# Side-chain swaps in a minibinder against a YCII-related protein

The target was a YCII-related domain-containing protein from Ulvibacterium marinum.

Target sequence: MGTKSVPIILLILFFIKPRLKNIKMEFILIVKSKGVEPTSQDMQKLLQNYTPWMQLYTDSGNYVAGSPFRKDGALLTKKGECSLNGNFLKGANLITGYIHLVAESLDAAIQITNECPLLEFNTIVVMPILEMK

Starting binder: SELERREAELLREAQREFAEFLRNGYKLSPEFAAEVGGIDPSGLSDTAAARLFLERYRRKVQRLREEAAAQ

The predicted pose of the binder on its target:
């Protein structure tokens, strides 16, 4: 019975390669409206530019997930005070969605975000997620 | 390559579905509505709606690539 083996060099490269990128921080990008809706032409440009950005950073492993938010959220300011139906989420500073990034540092996350076409019509807050070891 | 052709086809489908969504009163297909828990997308901005369709495309591409790698 012969042994089925992967060459040790390939196993070393497999484990070393991921470990060289093993220093990772996680970030939540909070996408906020600037209060101005794009025109149809602006939307076409956004779609053309956003897809390559999203795919580039998905392929690199930086872009983990993202989604827009529903508008039917709630605001709680203290116990017993809840505002429903999302009317408080209108206009500028409306939180419209999130992106989950992984990057080596805050500076790296900022550089990725600076390339994001959403910045034309949105403000994006980059928040590092506290890592607990 | 065949994988690249299929990915390009998925992108065109997402673009067509988004254009139809905008044209037909912000209505998702029944399949898509089920994927997102039956949300009412009428309150989404166009930017947010575009992100919804493109994120779905990204997930389909990732699934396609994972399936190809497993063969």
């Amino acid at each position: 019975m012969g042994t089925k083996s992967v060459p040790i060099i390939l196993l070393i490269l497999f484990f070393i390669k991921p470990r060289l990128k093993n220093i990772k921080m996680e970030f939540i990008l909070i996408v906020k409206s600037k209060g101005v809706e794009p025109t149809s032409q602006d939307m076409q440009k956004l779609l053309q530019n956003y897809t390559p950005w999203m795919q580039l950073y998905t392929d690199s492993g930086n872009y983990v997930a993202g989604s827009p938010f529903r508008k039917d959220g709630a605001l709680l300011t203290k116990k017993g005070e809840c505002s429903l139906n999302g009317n408080f989420l209108k206009g500028a500073n409306l939180i419209t969605g999130y992106i989950h990034l992984v990057a080596e540092s805050l500076d790296a996350a900022i550089q990725i975000t600076n390339e994001c076409p959403l910045l034309e019509f949105n403000t994006i807050v980059v928040m590092p997620i506290l890592e607990m070891k | 390559s065949e994988l690249e052709r299929r990915e390009a086809e998925l992108l065109r489908e997402a673009q067509r579905e988004f254009a139809e969504f905008l044209r037909n009163g912000y209505k998702l297909s029944p399949e898509f509505a089920a994927e997102v828990g039956g949300i009412d997308p009428s309150g989404l901005s166009d930017t947010a709606a575009a992100r919804l369709f493109l994120e779905r495309y990204r997930r389909k591409v990732q699934r396609l690539r994972e399936e190809a790698a497993a063969q």

Every structure and binding outcome described here was computed rather than measured in an experiment.

## Design 1: F18M/R59E

Phe18, in the binder's first helix, rested against target Met43 and Leu47, while Arg59, in its third helix, only grazed target Gly66. With both swapped, the modelled interface deteriorated, and no reliable pose emerged. Flexible methionine may have covered the hydrophobic patch less well than a flat ring, but the charge reversal at 59 could also have been responsible. The starting binder remained the parent sequence.

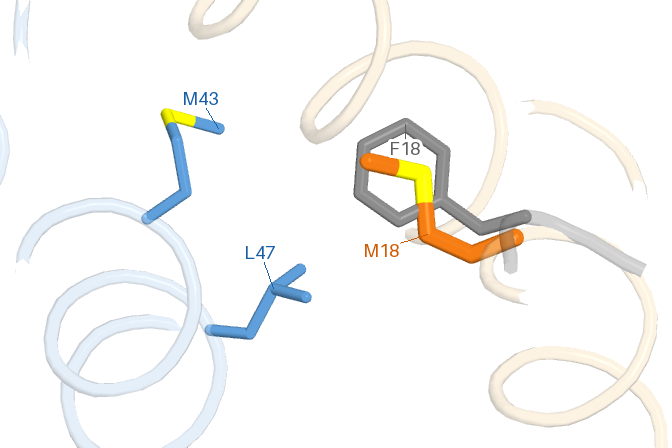
F18M beside target Met43 and Leu47, with the old side chain in gray, the new one in orange and target residues in blue. These views use one predicted model apiece and draw its polar contacts as dashes; the description keeps to bonds found in a majority of the models.

## Design 2: R51Y/R65Q

Both arginines lay in the third helix. Arg51 packed against target Ser67, Ile99 and Leu118 and hydrogen-bonded to the backbone of Tyr98; Arg65 formed a salt bridge with target Asp59. The modelled interface deteriorated, leaving the binder's placement uncertain. Tyrosine lacks arginine's flexible reach and glutamine lacks its charge, so either loss could have mattered.

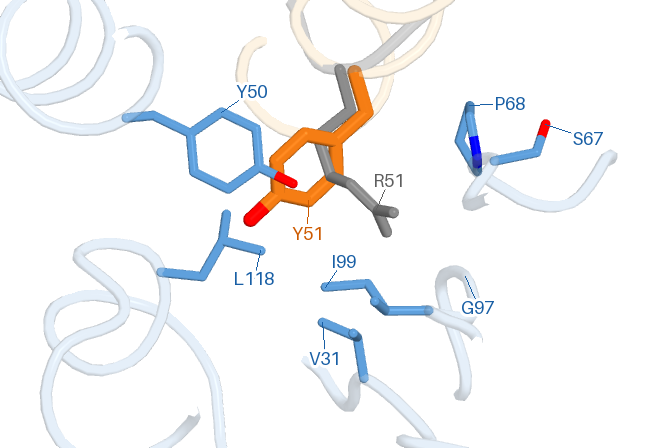
R51Y, overlaid on the parent pose, among target Tyr50, Ser67, Pro68, Ile99 and Leu118.

## Design 3: D46P

Asp46, at the start of the third helix, made glancing contact with target Glu37 and Met43. Swapping it left the modelled interface essentially unchanged. Proline packed against target Glu37, Pro38 and Met43, and it is generally well tolerated in a helix's first turn, but the closer contact brought no clear benefit. The parent sequence was retained.

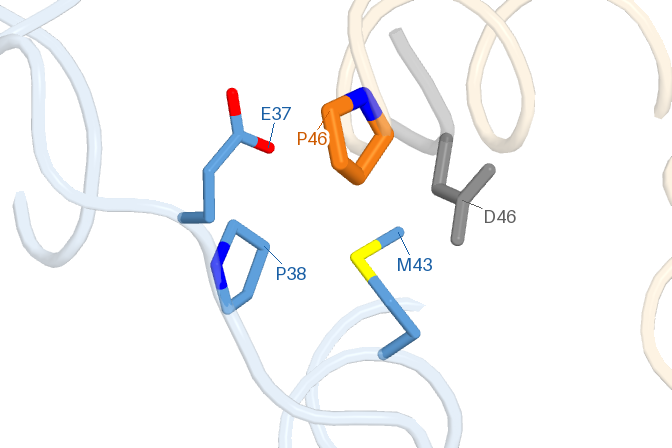
D46P near target Glu37, Pro38 and Met43.

## Design 4: A50E/R58I

In the third helix, Ala50 brushed target Met43 and Leu47. Arg58 lay against target Met54, Thr58 and Tyr63 and donated a hydrogen bond to the backbone of Val64. The pair of swaps made the modelled interface deteriorate, and no dependable pose was found. Glutamate would have put a charge beside hydrophobic residues, while isoleucine could not supply arginine's hydrogen bond; their effects could not be separated.

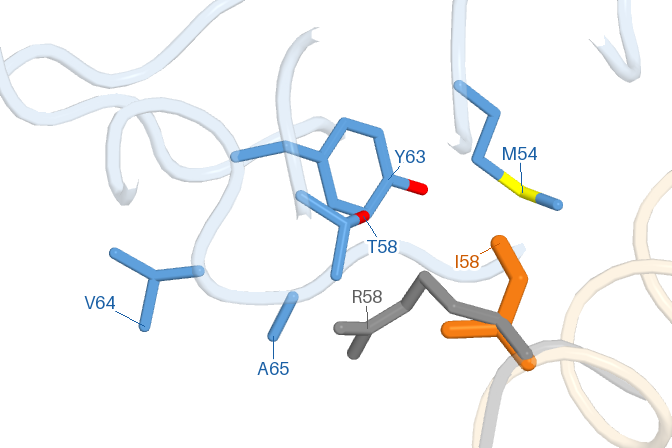
R58I, overlaid on the parent pose, near target Met54, Thr58, Tyr63 and Val64.

## Design 5: I39E/E55A

Binder Ile39, in a loop, touched target Arg70. Glu55, in the third helix, hydrogen-bonded to target Tyr63 and packed against Gly66. Here the modelled interface deteriorated, with no convincing arrangement of the chains. Alanine's inability to accept the tyrosine's hydrogen bond was a plausible cause, as was the loss of nonpolar packing at 39.

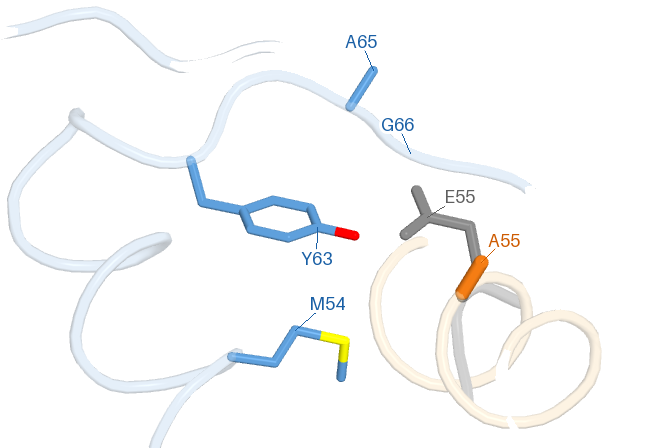
E55A, overlaid on the parent pose, near target Tyr63 and Gly66.

## Design 6: S45R

Ser45, in the loop just before the third helix, had no persistent contact with the target. On its replacement the modelled interface deteriorated and the pose became uncertain. Lost contacts could not explain this. Serine often caps the start of a helix, where a positive charge is unfavorable, so arginine may have disturbed the binder itself.

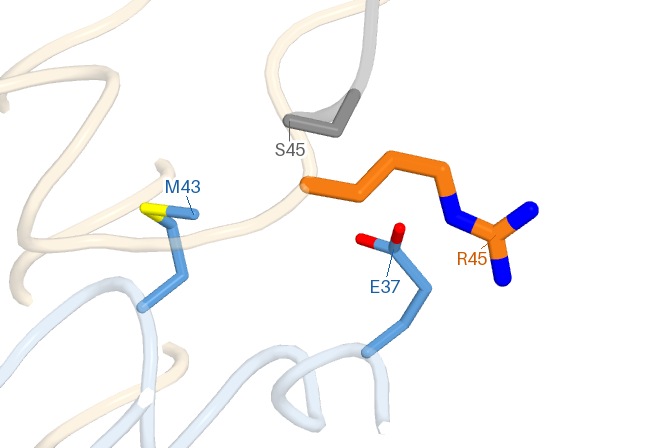
S45R, overlaid on the parent pose, with target Glu37 and Met43.

## Design 7: Q15E/A50M

Gln15, in the first helix, made no steady target contact, and binder Ala50 only just reached target Met43 and Leu47. The modelled interface improved, and this design became the parent sequence.

Met50 packed against target Met43, Leu46, Leu47 and Tyr50, whereas Glu15 stayed clear of the target. The pose shifted, separating binder Leu11, Phe18 and Thr47 from target Thr51, Met43 and Leu46, respectively. Methionine filling a hydrophobic space was the likelier source of the gain, although neither swap was tested alone.

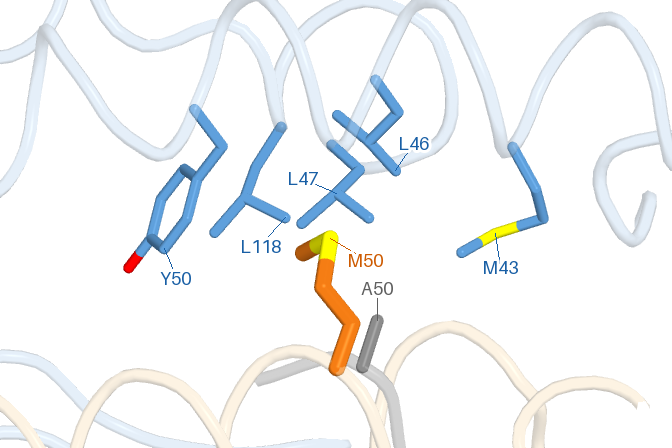
A50M among target Met43, Leu46, Leu47 and Tyr50.

## Design 8: F18A/R58I

Binder Phe18 now touched target Leu47, and Arg58 still packed against target Met54, Thr58 and Tyr63 while bonding to the Val64 backbone. The modelled interface deteriorated sharply, and no trustworthy pose remained. Removing both an aromatic ring and a hydrogen-bond donor probably weakened separate parts of the site, though the share of each was unknown.

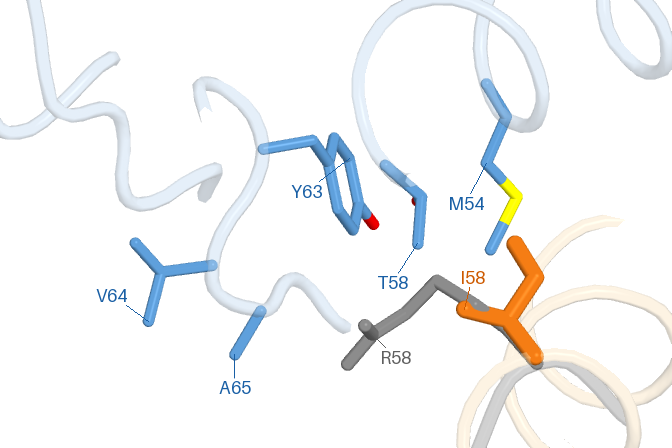
R58I, overlaid on the parent pose, beside target Met54, Thr58, Tyr63 and Val64.

## Design 9: T47K

Thr47, early in the third helix, lightly touched target Pro38, Met43, Leu46 and Leu118. A large deterioration of the modelled interface followed this single swap, with no credible pose. Those light contacts may have marked a confined, mostly nonpolar space that could hold threonine but not a long, charged lysine.

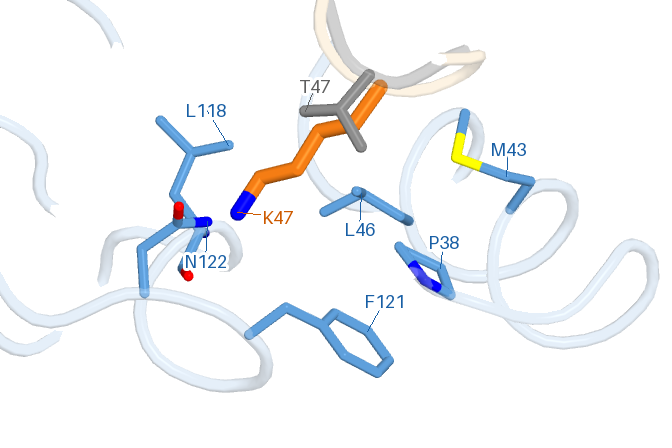
T47K, overlaid on the parent pose, near target Pro38, Met43, Leu46 and Leu118.

## Design 10: Y26W/D46P

Binder Tyr26, in a loop, and Asp46, at the head of the third helix, both rested on target Met43. Together the swaps improved the modelled interface, and both entered the parent sequence.

Pro46 packed against target Pro38 and Met43, but Trp26 made no steady contact. As the pose shifted, binder Leu11 and Phe18 regained target Thr51 and Met43, and Arg51 exchanged target Ser67 for Ile99. Because D46P alone had been neutral in an earlier background, the benefit may have come from tryptophan indirectly or from the combination.

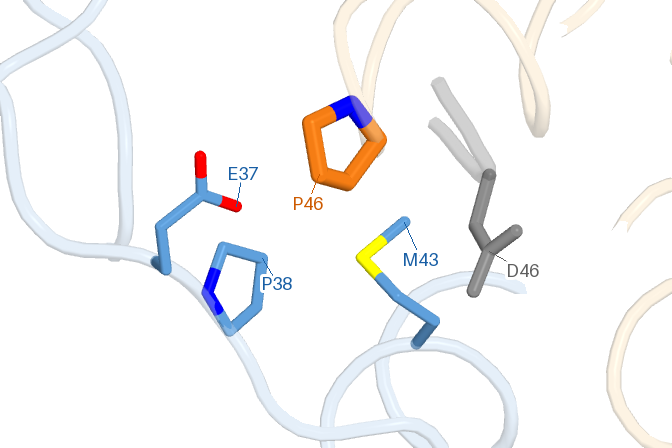
D46P beside target Glu37, Pro38 and Met43.

## Design 11: L44E/R51H

Binder loop residue Leu44 skimmed target Phe69, Arg70 and Lys71. Arg51 contacted target Pro68, Ile99 and Leu118 and bonded to the Tyr98 backbone. The modelled interface deteriorated markedly. Glu44 merely grazed target Arg70 and Lys71, forming no salt bridge, and His51 lay against target Gly66, Ser67 and Pro68. Histidine seemed too short to reach arginine's deeper partners, although L44E may have contributed.

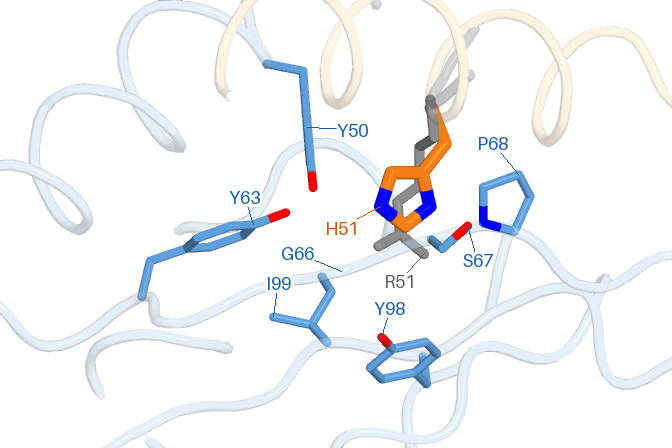
R51H near target Gly66, Ser67, Pro68, Tyr98 and Ile99.

## Design 12: R51W

This swap changed only binder Arg51, with its packing on target Pro68, Ile99 and Leu118 and its bond to the Tyr98 backbone. The modelled interface deteriorated severely.

Trp51 kept those packing partners and also touched target Val31, Gly66, Ser67, Gly97 and Tyr98, but the hydrogen bond vanished. Binder Phe18 gained target Gln44, while Met50 lost target Met43 and Tyr50 and Leu54 lost target Met54. Broader contact apparently could not compensate for the missing bond and the disturbed neighbors.

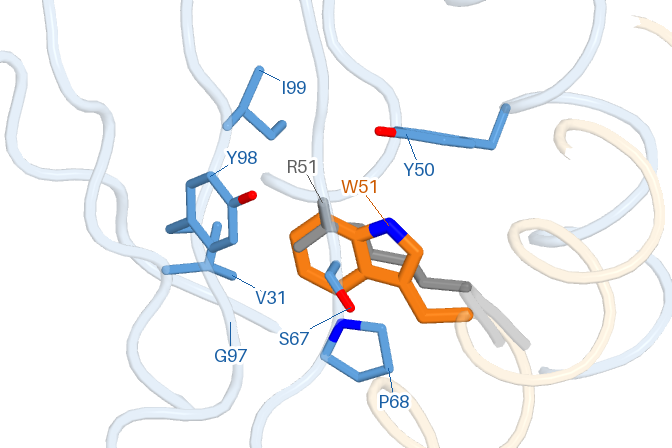
R51W among target Val31, Ser67, Pro68, Gly97, Tyr98 and Ile99.

## Design 13: A14M

Ala14, in the first helix, had no lasting contact with the target. With methionine there, the modelled interface improved, and the swap was carried forward. Met14 reached target Leu47, and binder Leu54 gained contact with target Thr51. The longer nonpolar side chain probably extended the hydrophobic cover over this target helix.

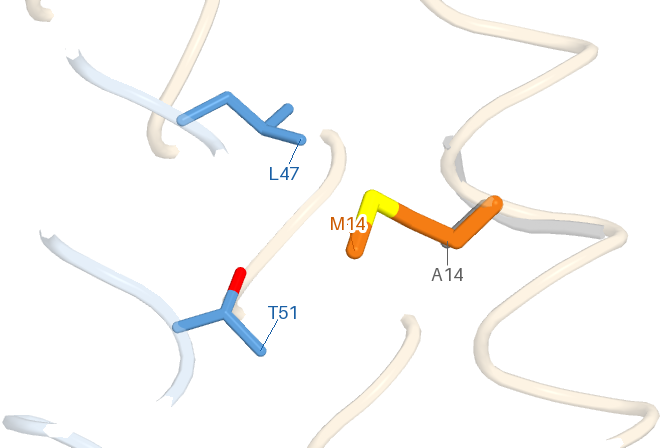
A14M near target Leu47 and Thr51.

## Design 14: G43L

Binder Gly43, in the loop before the third helix, made faint contact with target Lys71. The swap caused the modelled interface to deteriorate greatly. Leu43 formed a backbone-to-backbone hydrogen bond with target Lys71 and packed against Asp72; binder Pro46 gained target Glu37, while Tyr57 lost target Met54. These contacts did not account for so large a decline. The loop may have needed backbone angles that glycine adopts more easily.

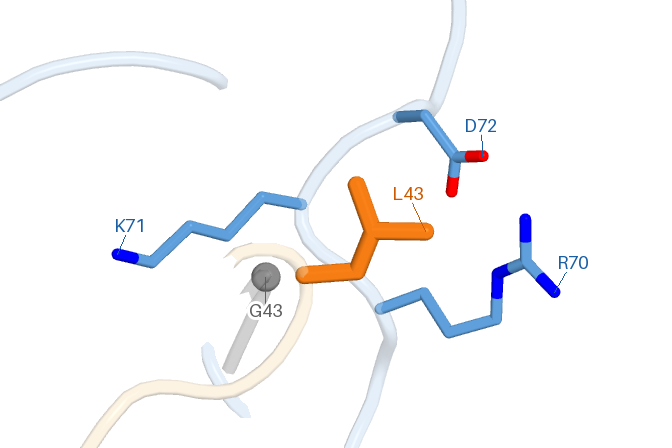
G43L beside target Arg70, Lys71 and Asp72.

## Design 15: R51N/E55D

Binder Arg51 reached target Pro68, Ile99, Leu118 and the Tyr98 backbone, while Glu55 bonded to target Tyr63 and touched Gly66. Shortening both made the modelled interface deteriorate.

Asn51 retained only target Pro68, and Asp55 had no steady partner. Binder Ala48 gained target Pro68, but Thr47, Leu52 and Tyr57 lost target Leu118, Pro68 and Met54, respectively. Polarity without sufficient reach appeared inadequate, though the two swaps were not separated.

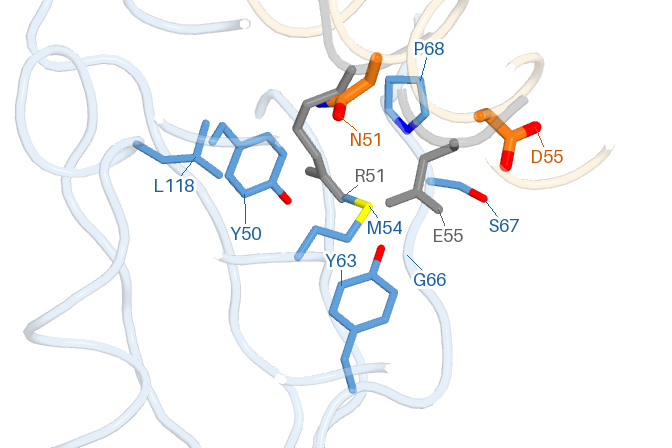
R51N/E55D near target Tyr63, Gly66, Pro68 and Leu118.

## Design 16: L54A

Binder Leu54, midway along the third helix, packed against target Leu47, Tyr50, Thr51 and Met54. The modelled interface improved when it was trimmed, giving a new parent sequence.

Ala54 kept target Tyr50 and Met54. In the first helix, Met14 gained target Thr51, Phe18 gained Gln44 and Leu22 gained Met43. Meanwhile, binder Thr47, Met50 and Leu52 lost target Leu118, Met43 and Pro68, respectively. Removing bulk may have let the first helix settle closer to the target.

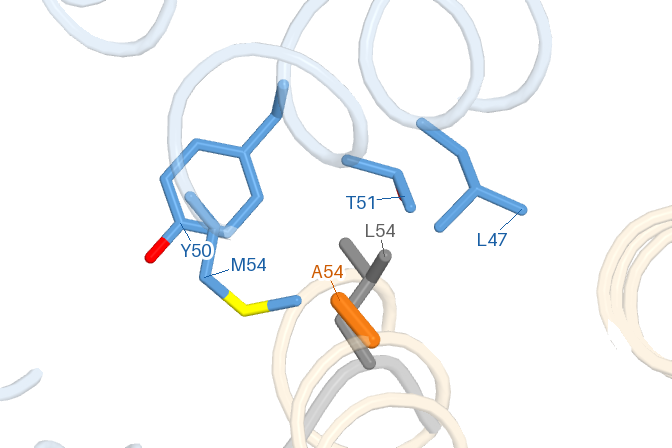
L54A near target Leu47, Tyr50, Thr51 and Met54.

## Design 17: S45E

Binder Ser45 now lay at the edge of contact with target Lys71, Leu94 and Thr96. The modelled interface held about steady after the swap, so the parent sequence stood. Glu45 packed against target Leu94 and Thr96, and binder Thr47 gained target Leu46. However, binder Gly43 lost a backbone bond to target Lys71, and Leu44 lost target Arg70. Gains and losses seemingly cancelled; unlike arginine, glutamate also carries a charge suited to a helix's start.

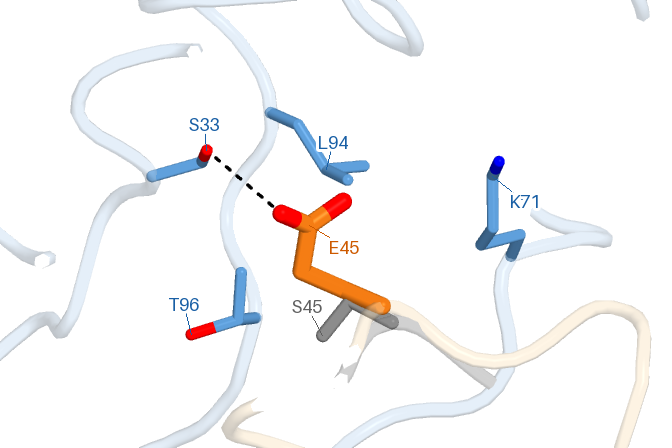
S45E near target Lys71, Leu94 and Thr96.

## The final design and the target's preferences

Design 16 was the best overall, carrying A14M/Q15E/Y26W/D46P/A50M/L54A. Its modelled interface was confidently predicted and greatly improved over the start.

Final binder: SELERREAELLREMEREFAEFLRNGWKLSPEFAAEVGGIDPSGLSPTAAMRLFAERYRRKVQRLREEAAAQ

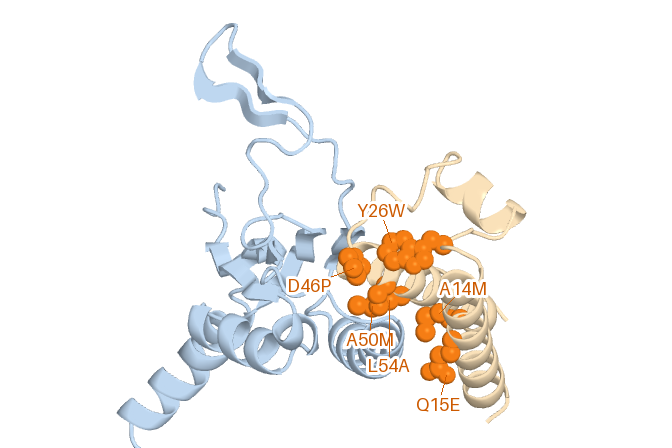
The whole final complex, with the target in pale blue, the binder in pale orange and side chains that differ from the start as orange spheres.

The predictions favored nonpolar cover over the target helix bearing Met43, Leu46, Leu47, Tyr50 and Thr51. Binder Met14, Phe18 and Met50 supplied much of it, supported by Leu11, Leu22, Trp26, Pro46 and Tyr57. Within that cover, a small alanine at binder position 54 was preferred to leucine.

Beside this patch, the predictions favored long polar side chains. Binder Arg51 bonded to target Tyr50 and the Tyr98 backbone, and every design replacing it fared worse, including the lone tryptophan swap. Binder Glu55 bonded to target Tyr63, Arg58 to target Thr58 and the Tyr63 and Val64 backbone, and Arg65 formed a salt bridge with target Asp59. The case for keeping these last three, like that for Phe18, rested on paired swaps.

Near the start of the binder's third helix, the predictions favored glycine at 43, serine or glutamate at 45, and compact threonine at 47, which finally bonded to target Asn122. They argued against leucine at 43, arginine at 45 and lysine at 47, and against adding bulk at the expense of a backbone hydrogen bond.